Nanobody substitutions at an integrase DNA-binding domain

An aspartate on a loop stands out at this site, an acidic residue among largely hydrophobic and basic neighbors. The target is an integrase DNA-binding domain-containing protein from Pseudomonadota, possibly just one domain of it, and the binder is a 125-residue nanobody. Every structure and binding outcome here is computed, with nothing measured.

Target sequence: MMVPPMALTDLKVKNLKPKGKPYKVSDFDGLFVSVQPNGSKLFRFKYRLNGKEGLLSFGKYPAVSLLKVR

Starting nanobody: QVQLVESGGGVVQTGDSLMLSCTVSGHTSSIAAMGWFRQTPRKQREFVAAIRVSNDVTIYGNSVKGRFTVSRDNAKNMVYLRMNSLKPEDTAVYFCAVSKGRGFRSFEESDYDYWGQGTQVTVSS

Modelled complex:
């Protein structure tokens, strides 16, 4: 699988720091990391089905790895 | 080209379980998603379930969520649909389909490039 140049890396995910509010950092193909103020890093996947947008949670970094969620 | 062959259809009773299989052959190296759709006469083809090849993420249609499970066997190039707690409303021709689009995050019918011939599932009341 070819990964676009702007995609996340494991090192980038490891080094994401919490801020005062939740924020998102995109990978590709609808996958992103949601970084919570308490430091939790949650993998999320945004998809389309029947003309609607859906959202899945894949779990928490590092228990769930970037490779596994791609 | 990719060829898909469904099997496992048949006539069952309300409440029964049934497992459908789909053998995927041909040029399979770029398949991004595998899925199941179903069709009754006079209705549009309905999305049932799909699995993303890269990470085995599964998506289900609302009418089957909690009752059906999609899975695959990468070594055998097979995708499965286990159907539990079947209802008469599940009666349909079930189609296996694959998408070759790398990077697809869409499970819309139009994003599937290759389709099987379908297998009939009939659930008696």
């Amino acid at each position: 699988m070819m990964v676009p140049p702007m995609a996340l890396t494991d090192l980038k995910v490891k080094n994401l720091k919490p801020k005062g509010k939740p924020y998102k950092v995109s990978d590709f193909d609808g996958l992103f990391v949601s970084v919570q103020p308490n430091g939790s890093k949650l993998f999320r996947f945004k998809y389309r089905l029947n003309g609607k947008e859906g959202l899945l949670s894949f779990g928490k970094y590092p228990a769930v790895s970037l490779l596994k969620v791609r | 080209q990719v060829q898909l062959v469904e099997s496992g259809g048949g006539v069952v009773q309300t409440g029964d379980s049934l497992m459908l299989s789909c053998t995927v052959s041909g040029h399979t190296s770029s398949i991004a998603a595998m899925g199941w759709f179903r069709q009754t006469p006079r209705k549009q083809r309905e999305f049932v379930a799909a699995i993303r090849v890269s990470n085995d993420v599964t998506i289900y249609g609302n009418s089957v969520k909690g009752r059906f499970t999609v899975s695959r066997d990468n070594a055998k190039n097979m995708v499965y649909l286990r159907m539990n707690s079947l209802k008469p409303e599940d009666t349909a021709v079930y189609f296996c389909a694959v998408s070759k689009g790398r990077g697809f995050r869409s499970f819309e019918e139009s994003d599937y490039d290759y389709w099987g011939q379908g297998t009939q599932v009939t659930v008696s009341s």

Numbering is sequential along each chain and follows no antibody scheme. In the starting model, the binder's R52 in CDR2 forms a salt bridge with that aspartate, target D29. Binder V57, I59 and F107 lie against the strands carrying target F45, Y47, L56 and F58, and framework F47 meets target L49. Each variant is built on, and compared with, the best design so far, which I call the reference.

1. The binder bearing V57K, F104L and S106E is predicted to underperform the reference. In CDR2, V57 rests against target F58, while F104 and S106 in CDR3 only graze target D29 and R48. The variant has no reliable pose. Putting lysine against a phenylalanine may be costly, but the three substitutions cannot be separated.

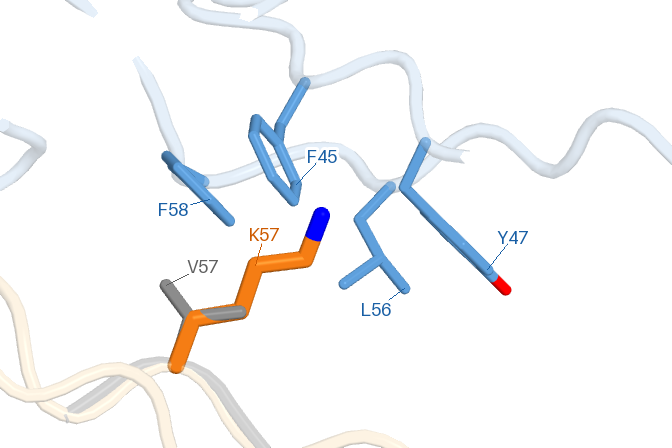
V57K near target F45, Y47, L56 and F58, with the variant laid onto the earlier pose; in the close-ups, old side chains are gray, new ones orange and target residues blue. Throughout, dashed lines are the polar contacts of just the one model drawn; the description keeps to bonds found in a majority of the models.

2. Bearing S106G and E108A in CDR3, the binder is predicted to bind less strongly. E108 lies against target L49 and N50 and hydrogen-bonds to the backbone of N50 and G51. Alanine has no side-chain group for such bonds, and glycine may loosen the loop, though without a dependable pose both explanations are guesses.

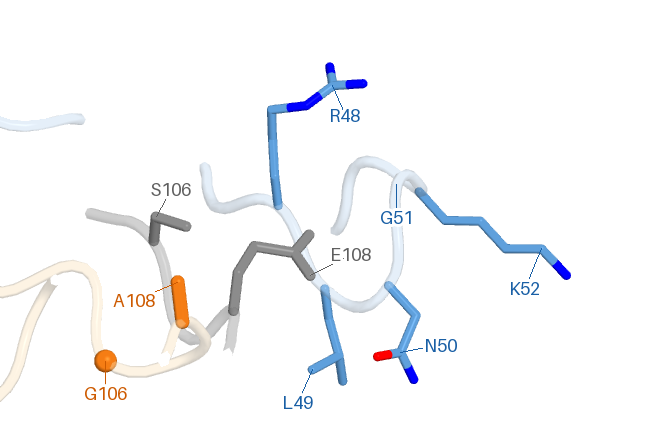
S106G and E108A beside target R48, L49, N50 and G51.

3. Together, A32Y and K100R are predicted to stabilize the complex. A32 in CDR1 makes no lasting contact, whereas tyrosine reaches target D29 with a hydrogen bond. Position 100 in CDR3 stays off the target with either residue. Binder F104 also settles against D29, R105 gains a salt bridge with target E53, and E108 meets target R48. The tyrosine is the likelier contributor, although it is not tested alone. This variant becomes the reference.

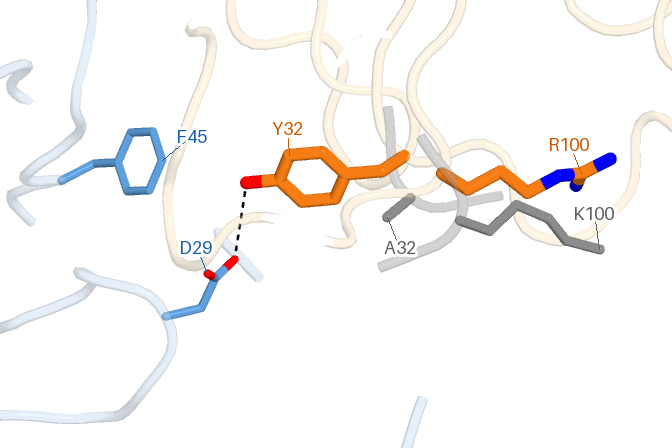
A32Y and K100R with target D29 and F45.

4. Following F104Y and R105T, the binder is expected to bind less tightly. In the reference, both CDR3 residues touch target D29, and R105 also pairs its backbone with target R48 and its charge with E53. Threonine has neither arginine's reach nor its charge, which may matter, but the variant cannot be placed with confidence.

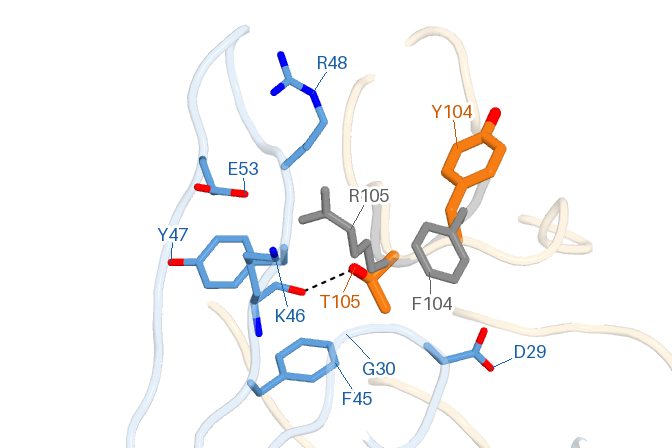
F104Y and R105T near target D29, G30, R48 and E53.

5. With R52Y, F104L and D111V in place, the binder appears in the model to outbind the reference. The pose shifts. Position 52 gives up its salt bridge with target D29 and lays a tyrosine against L56 and F58. L104 leaves D29 for target L31, F45 and F58, while position 111 in CDR3 stays out of contact.

   Binder Y32 now bonds to the backbone of target V69 and leans on R70, and R105 holds a salt bridge with D29. Hydrogen bonds from binder S54, N55 and R105 to the backbone of target R70, V69 and R48, respectively, are lost. Covering the hydrophobic strands plausibly repays those losses. F104L also appears in the unsuccessful first variant, so its company may matter. All three substitutions carry forward.

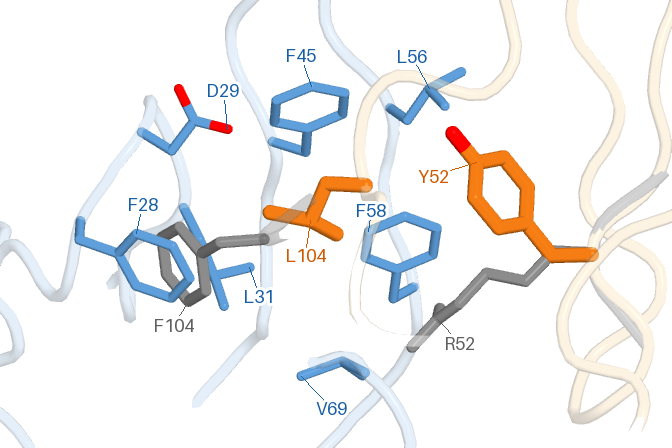
R52Y and F104L among target D29, L31, F45, L56 and F58, with the old binder laid onto the new pose.

6. The binder bearing Y52R and I59L is predicted to underperform the reference by a wide margin. These CDR2 positions cover target L56, with Y52 also on F58 and I59 on Y47. No convincing pose emerges. Restoring arginine puts a charge where a ring meets hydrophobic side chains, and leucine's different branching may also spoil the fit.

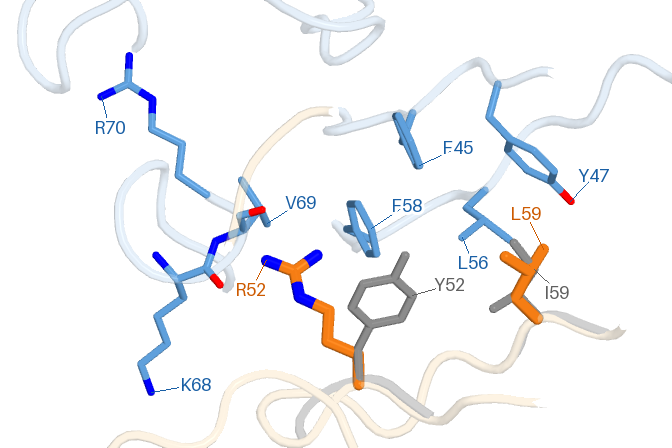
Y52R and I59L near target Y47, L56 and F58, with the variant laid onto the earlier pose.

7. Bearing Y32S and F107W, the binder is predicted to bind less strongly. Serine loses the hydrogen bond to the backbone of target V69 and only brushes R70. Tryptophan in CDR3 touches the same target residues as phenylalanine, F45, Y47 and L49, so its bulk finds no new partner. Binder F47 and N62 lose their contacts with target L49, and R105 loses its hydrogen bond to the D29 backbone.

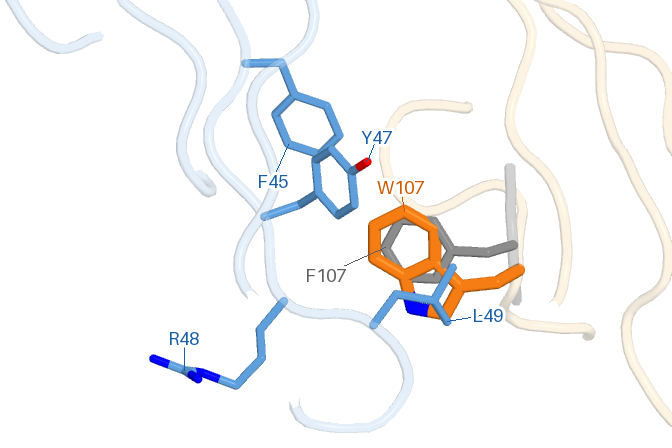
F107W against target F45, Y47 and L49.

8. Y32A with R105A is predicted to destabilize the complex severely. A32 no longer reaches target V69 or R70, and A105 gives up both the salt bridge and the hydrogen bond with D29, keeping only a faint touch on target F45. The pair removes polar anchors from both CDR1 and CDR3, which probably explains the size of the drop.

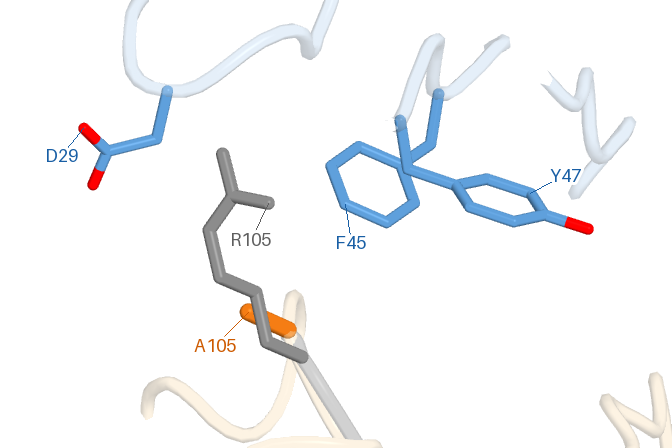
R105A beside target D29, F45 and Y47.

9. Following S54Q and L104Y, the binder is expected to bind less tightly. Q54 in CDR2 rests on target K68, which serine only skims. Y104 hydrogen-bonds to target D27 and R70 and spreads over F28, D29 and V69, while keeping L31 and F45. However, it leaves target F58, and binder R105 loses its bond to the D29 backbone. Those losses may outweigh the broader contact, or the glutamine may be responsible.

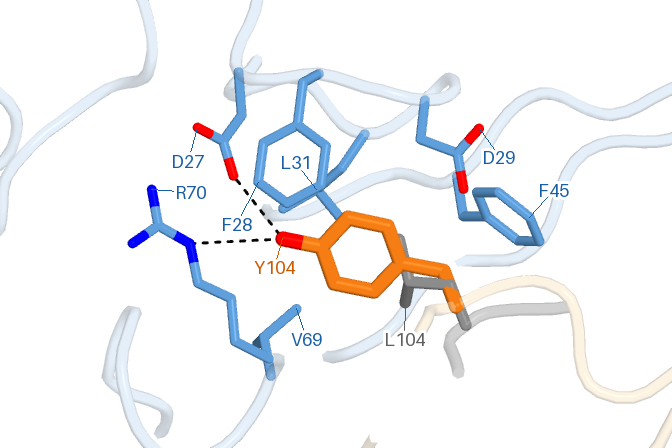
L104Y among target D27, F28, D29, L31, F45, V69 and R70.

10. With I59T and R105Y in place, the binder appears in the prediction to fall far below the reference. Threonine keeps isoleucine's branching but offers target Y47 and L56 a smaller, more polar surface. Tyrosine cannot form a salt bridge with target D29. Either could hurt, and there is no trustworthy pose to inspect.

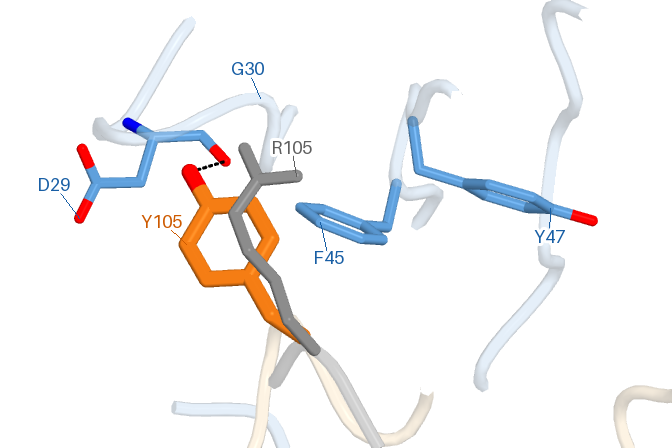
R105Y near target D29, G30, F45 and Y47.

11. The binder bearing I59Y and R105N is predicted to underperform the reference badly, with no settled pose. This time the side chain facing target Y47 and L56 grows, perhaps beyond the space available, while a short, neutral amide replaces the arginine paired with target D29.

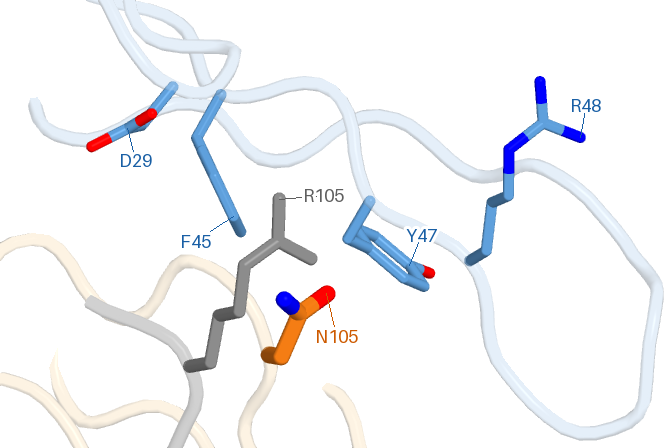
R105N near target D29, F45, Y47 and R48.

12. Bearing Y52W, I59F and R102D, the binder is predicted to bind far less strongly. Two larger side chains must share the surface around target Y47, L56 and F58, so crowding is a reasonable suspicion. The charge reversal in CDR3 affects a residue that only grazes target R70. The model finds no secure placement.

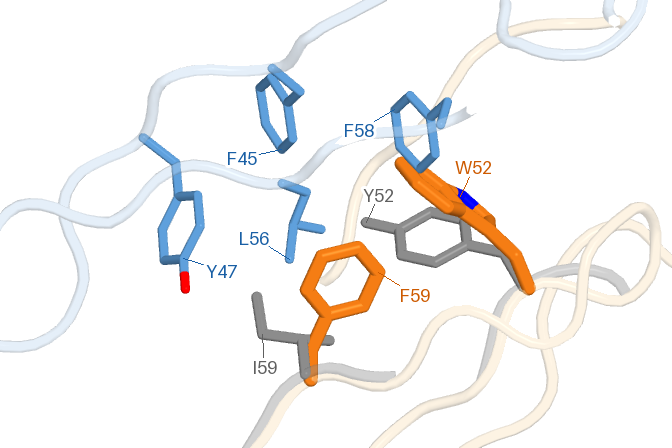
Y52W and I59F near target Y47, L56 and F58, with the variant laid onto the earlier pose.

13. Combining S54Q and R105N is predicted to destabilize the complex. Q54 again rests on target K68, but N105 loses the hold on D29 and scarcely reaches target F45. Binder N62 also loses its bond to the backbone of target L49. The drop is milder than when R105N accompanies I59Y, suggesting that the tyrosine at 59 carries a cost of its own, unless Q54 compensates here.

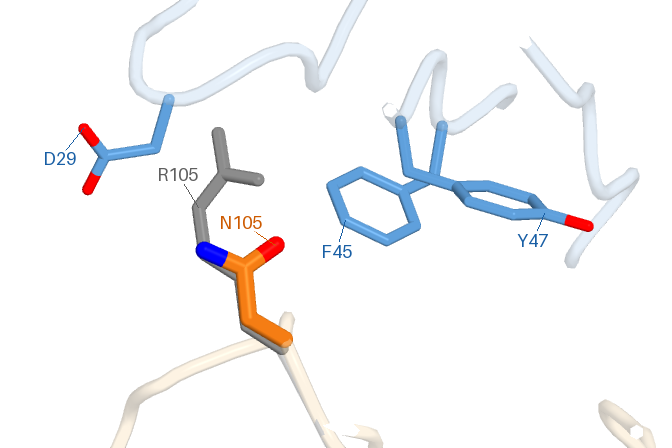
R105N beside target D29, F45 and Y47.

14. Following Y52G and F107P, the binder is expected to bind far less tightly. This removes the ring covering target L56 and F58 and the ring covering F45, Y47 and L49. Glycine and proline may also disturb their loops, and the variant has no credible pose.

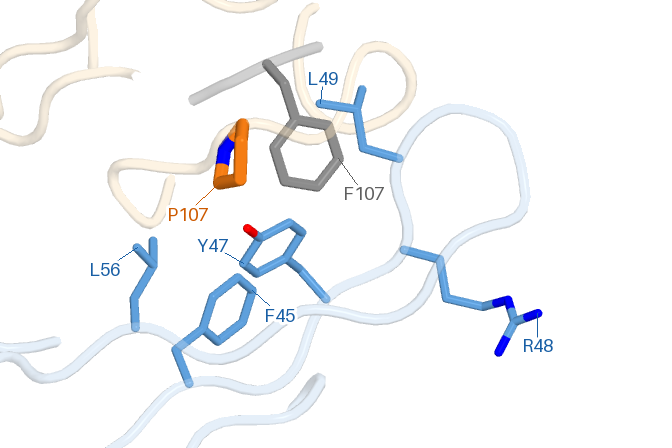
F107P near target F45, Y47 and L49.

15. With Y52I and R105D in place, the binder appears in the model to trail the reference by a long way. Isoleucine keeps position 52 hydrophobic but lacks a flat ring for target F58. Aspartate puts a negative charge where arginine pairs with target D29. Repulsion is a natural inference, although the pose is too uncertain to show it.

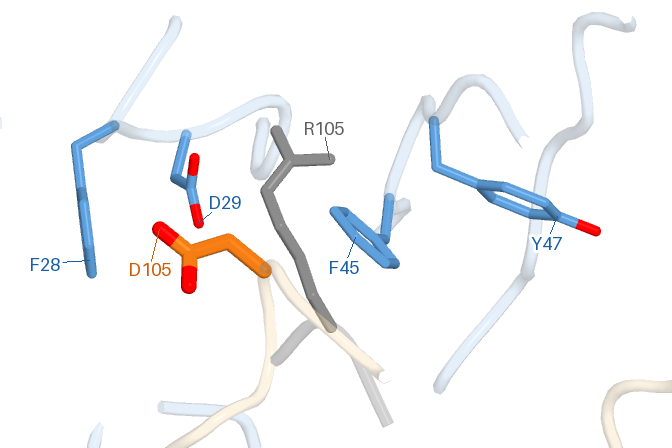
R105D near target F28, D29, F45 and Y47, with the variant laid onto the earlier pose.

16. The binder bearing S54V and E108Q is predicted to outperform the reference by a wide margin. Where serine only skims target K68, valine sits against F58 and V64, extending CDR2's hydrophobic cover. Position 108 has no stable contact in this pose with either residue. Binder R105 gains contact with target F45, while N62 loses its bond to the L49 backbone. The contacts point to valine as the main contributor, though removing a charge at 108 may help too. This variant becomes the reference.

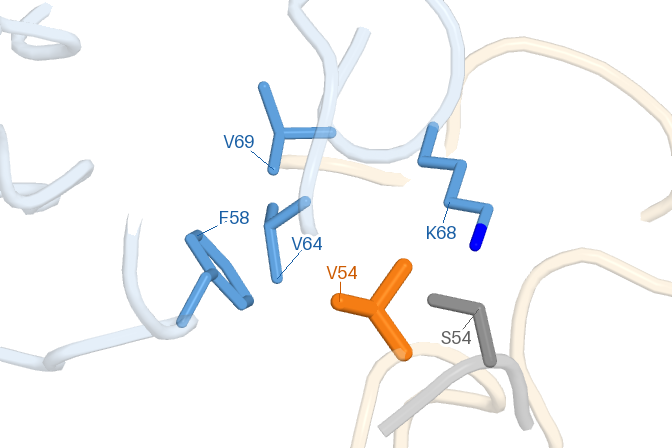
S54V among target F58, V64, K68 and V69.

17. Bearing Y32M, Y52H and L104V, the binder is predicted to bind far less strongly. Methionine loses the tyrosine's hydrogen bond and packing at target V69 and R70, merely brushing K68. Histidine keeps target F58 but loses L56. V104 retains leucine's partners, target F45 and F58, so the visible damage lies with the two tyrosine replacements.

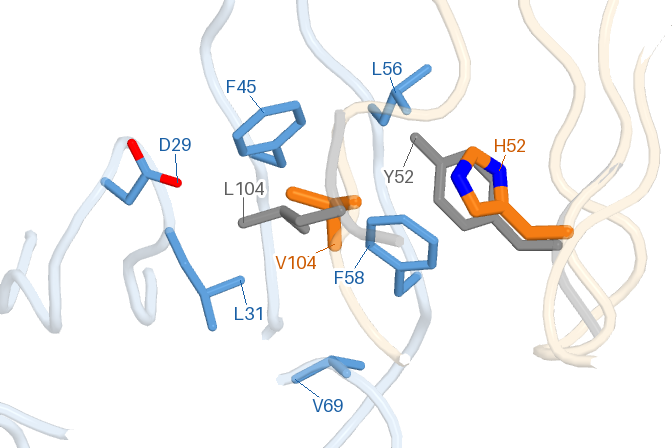
Y52H and L104V near target F45, L56 and F58.

18. L104F with R105P is predicted to destabilize the complex greatly. Phenylalanine keeps target F45 but loses F58, much as tyrosine does at this position. Proline also touches F45 but offers neither a salt bridge nor a hydrogen bond to target D29, and it may constrain CDR3.

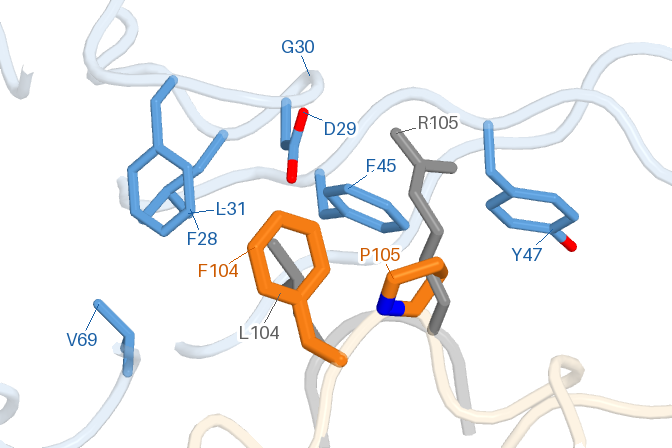
L104F and R105P near target D29, L31 and F45.

The best design overall is variant 16, which carries A32Y, R52Y, S54V, K100R, F104L, E108Q and D111V. Its interface is confidently modelled, and it is predicted to bind far better than the starting nanobody.

Final sequence: QVQLVESGGGVVQTGDSLMLSCTVSGHTSSIYAMGWFRQTPRKQREFVAAIYVVNDVTIYGNSVKGRFTVSRDNAKNMVYLRMNSLKPEDTAVYFCAVSRGRGLRSFQESVYDYWGQGTQVTVSS

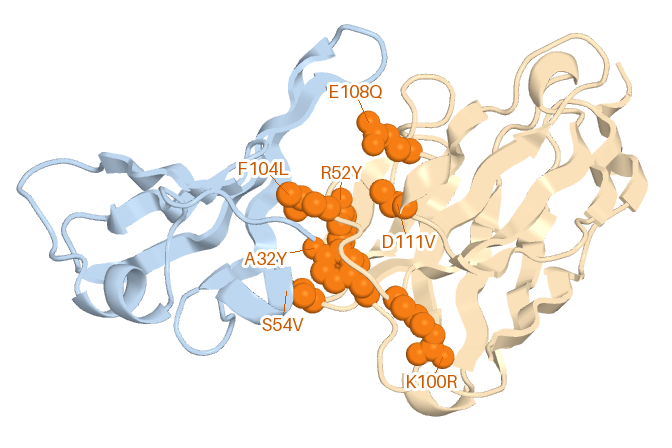
The final complex, with the target pale blue, the binder pale orange and side chains that differ from the start as orange spheres.

The predictions favor a binder that covers the target's hydrophobic strands with well-fitting side chains. Around target L56 and F58, that means tyrosine at binder position 52 and compact hydrophobic residues at 54 and 57, with V54 also reaching target V64. Binder I59 spans target Y47 and L56, L104 spans F45 and F58, and F107 covers F45, Y47 and L49.

They also favor two polar anchors: a long, positive side chain at 105 for target D29, and a tyrosine at 32 that bonds to the backbone of target V69. Binder N55 adds a bond to the backbone of target F58, and R102 lies against target F28 and R70.

The models disfavor charge on the hydrophobic patch, rings at 104 that slip off target F58, and loss of either anchor. Every variant replacing I59 or R105 fares worse, including the conservative I59L. Since substitutions always come in groups, these preferences are inferences, and extra bulk or extra contacts alone do not ensure a better predicted binder.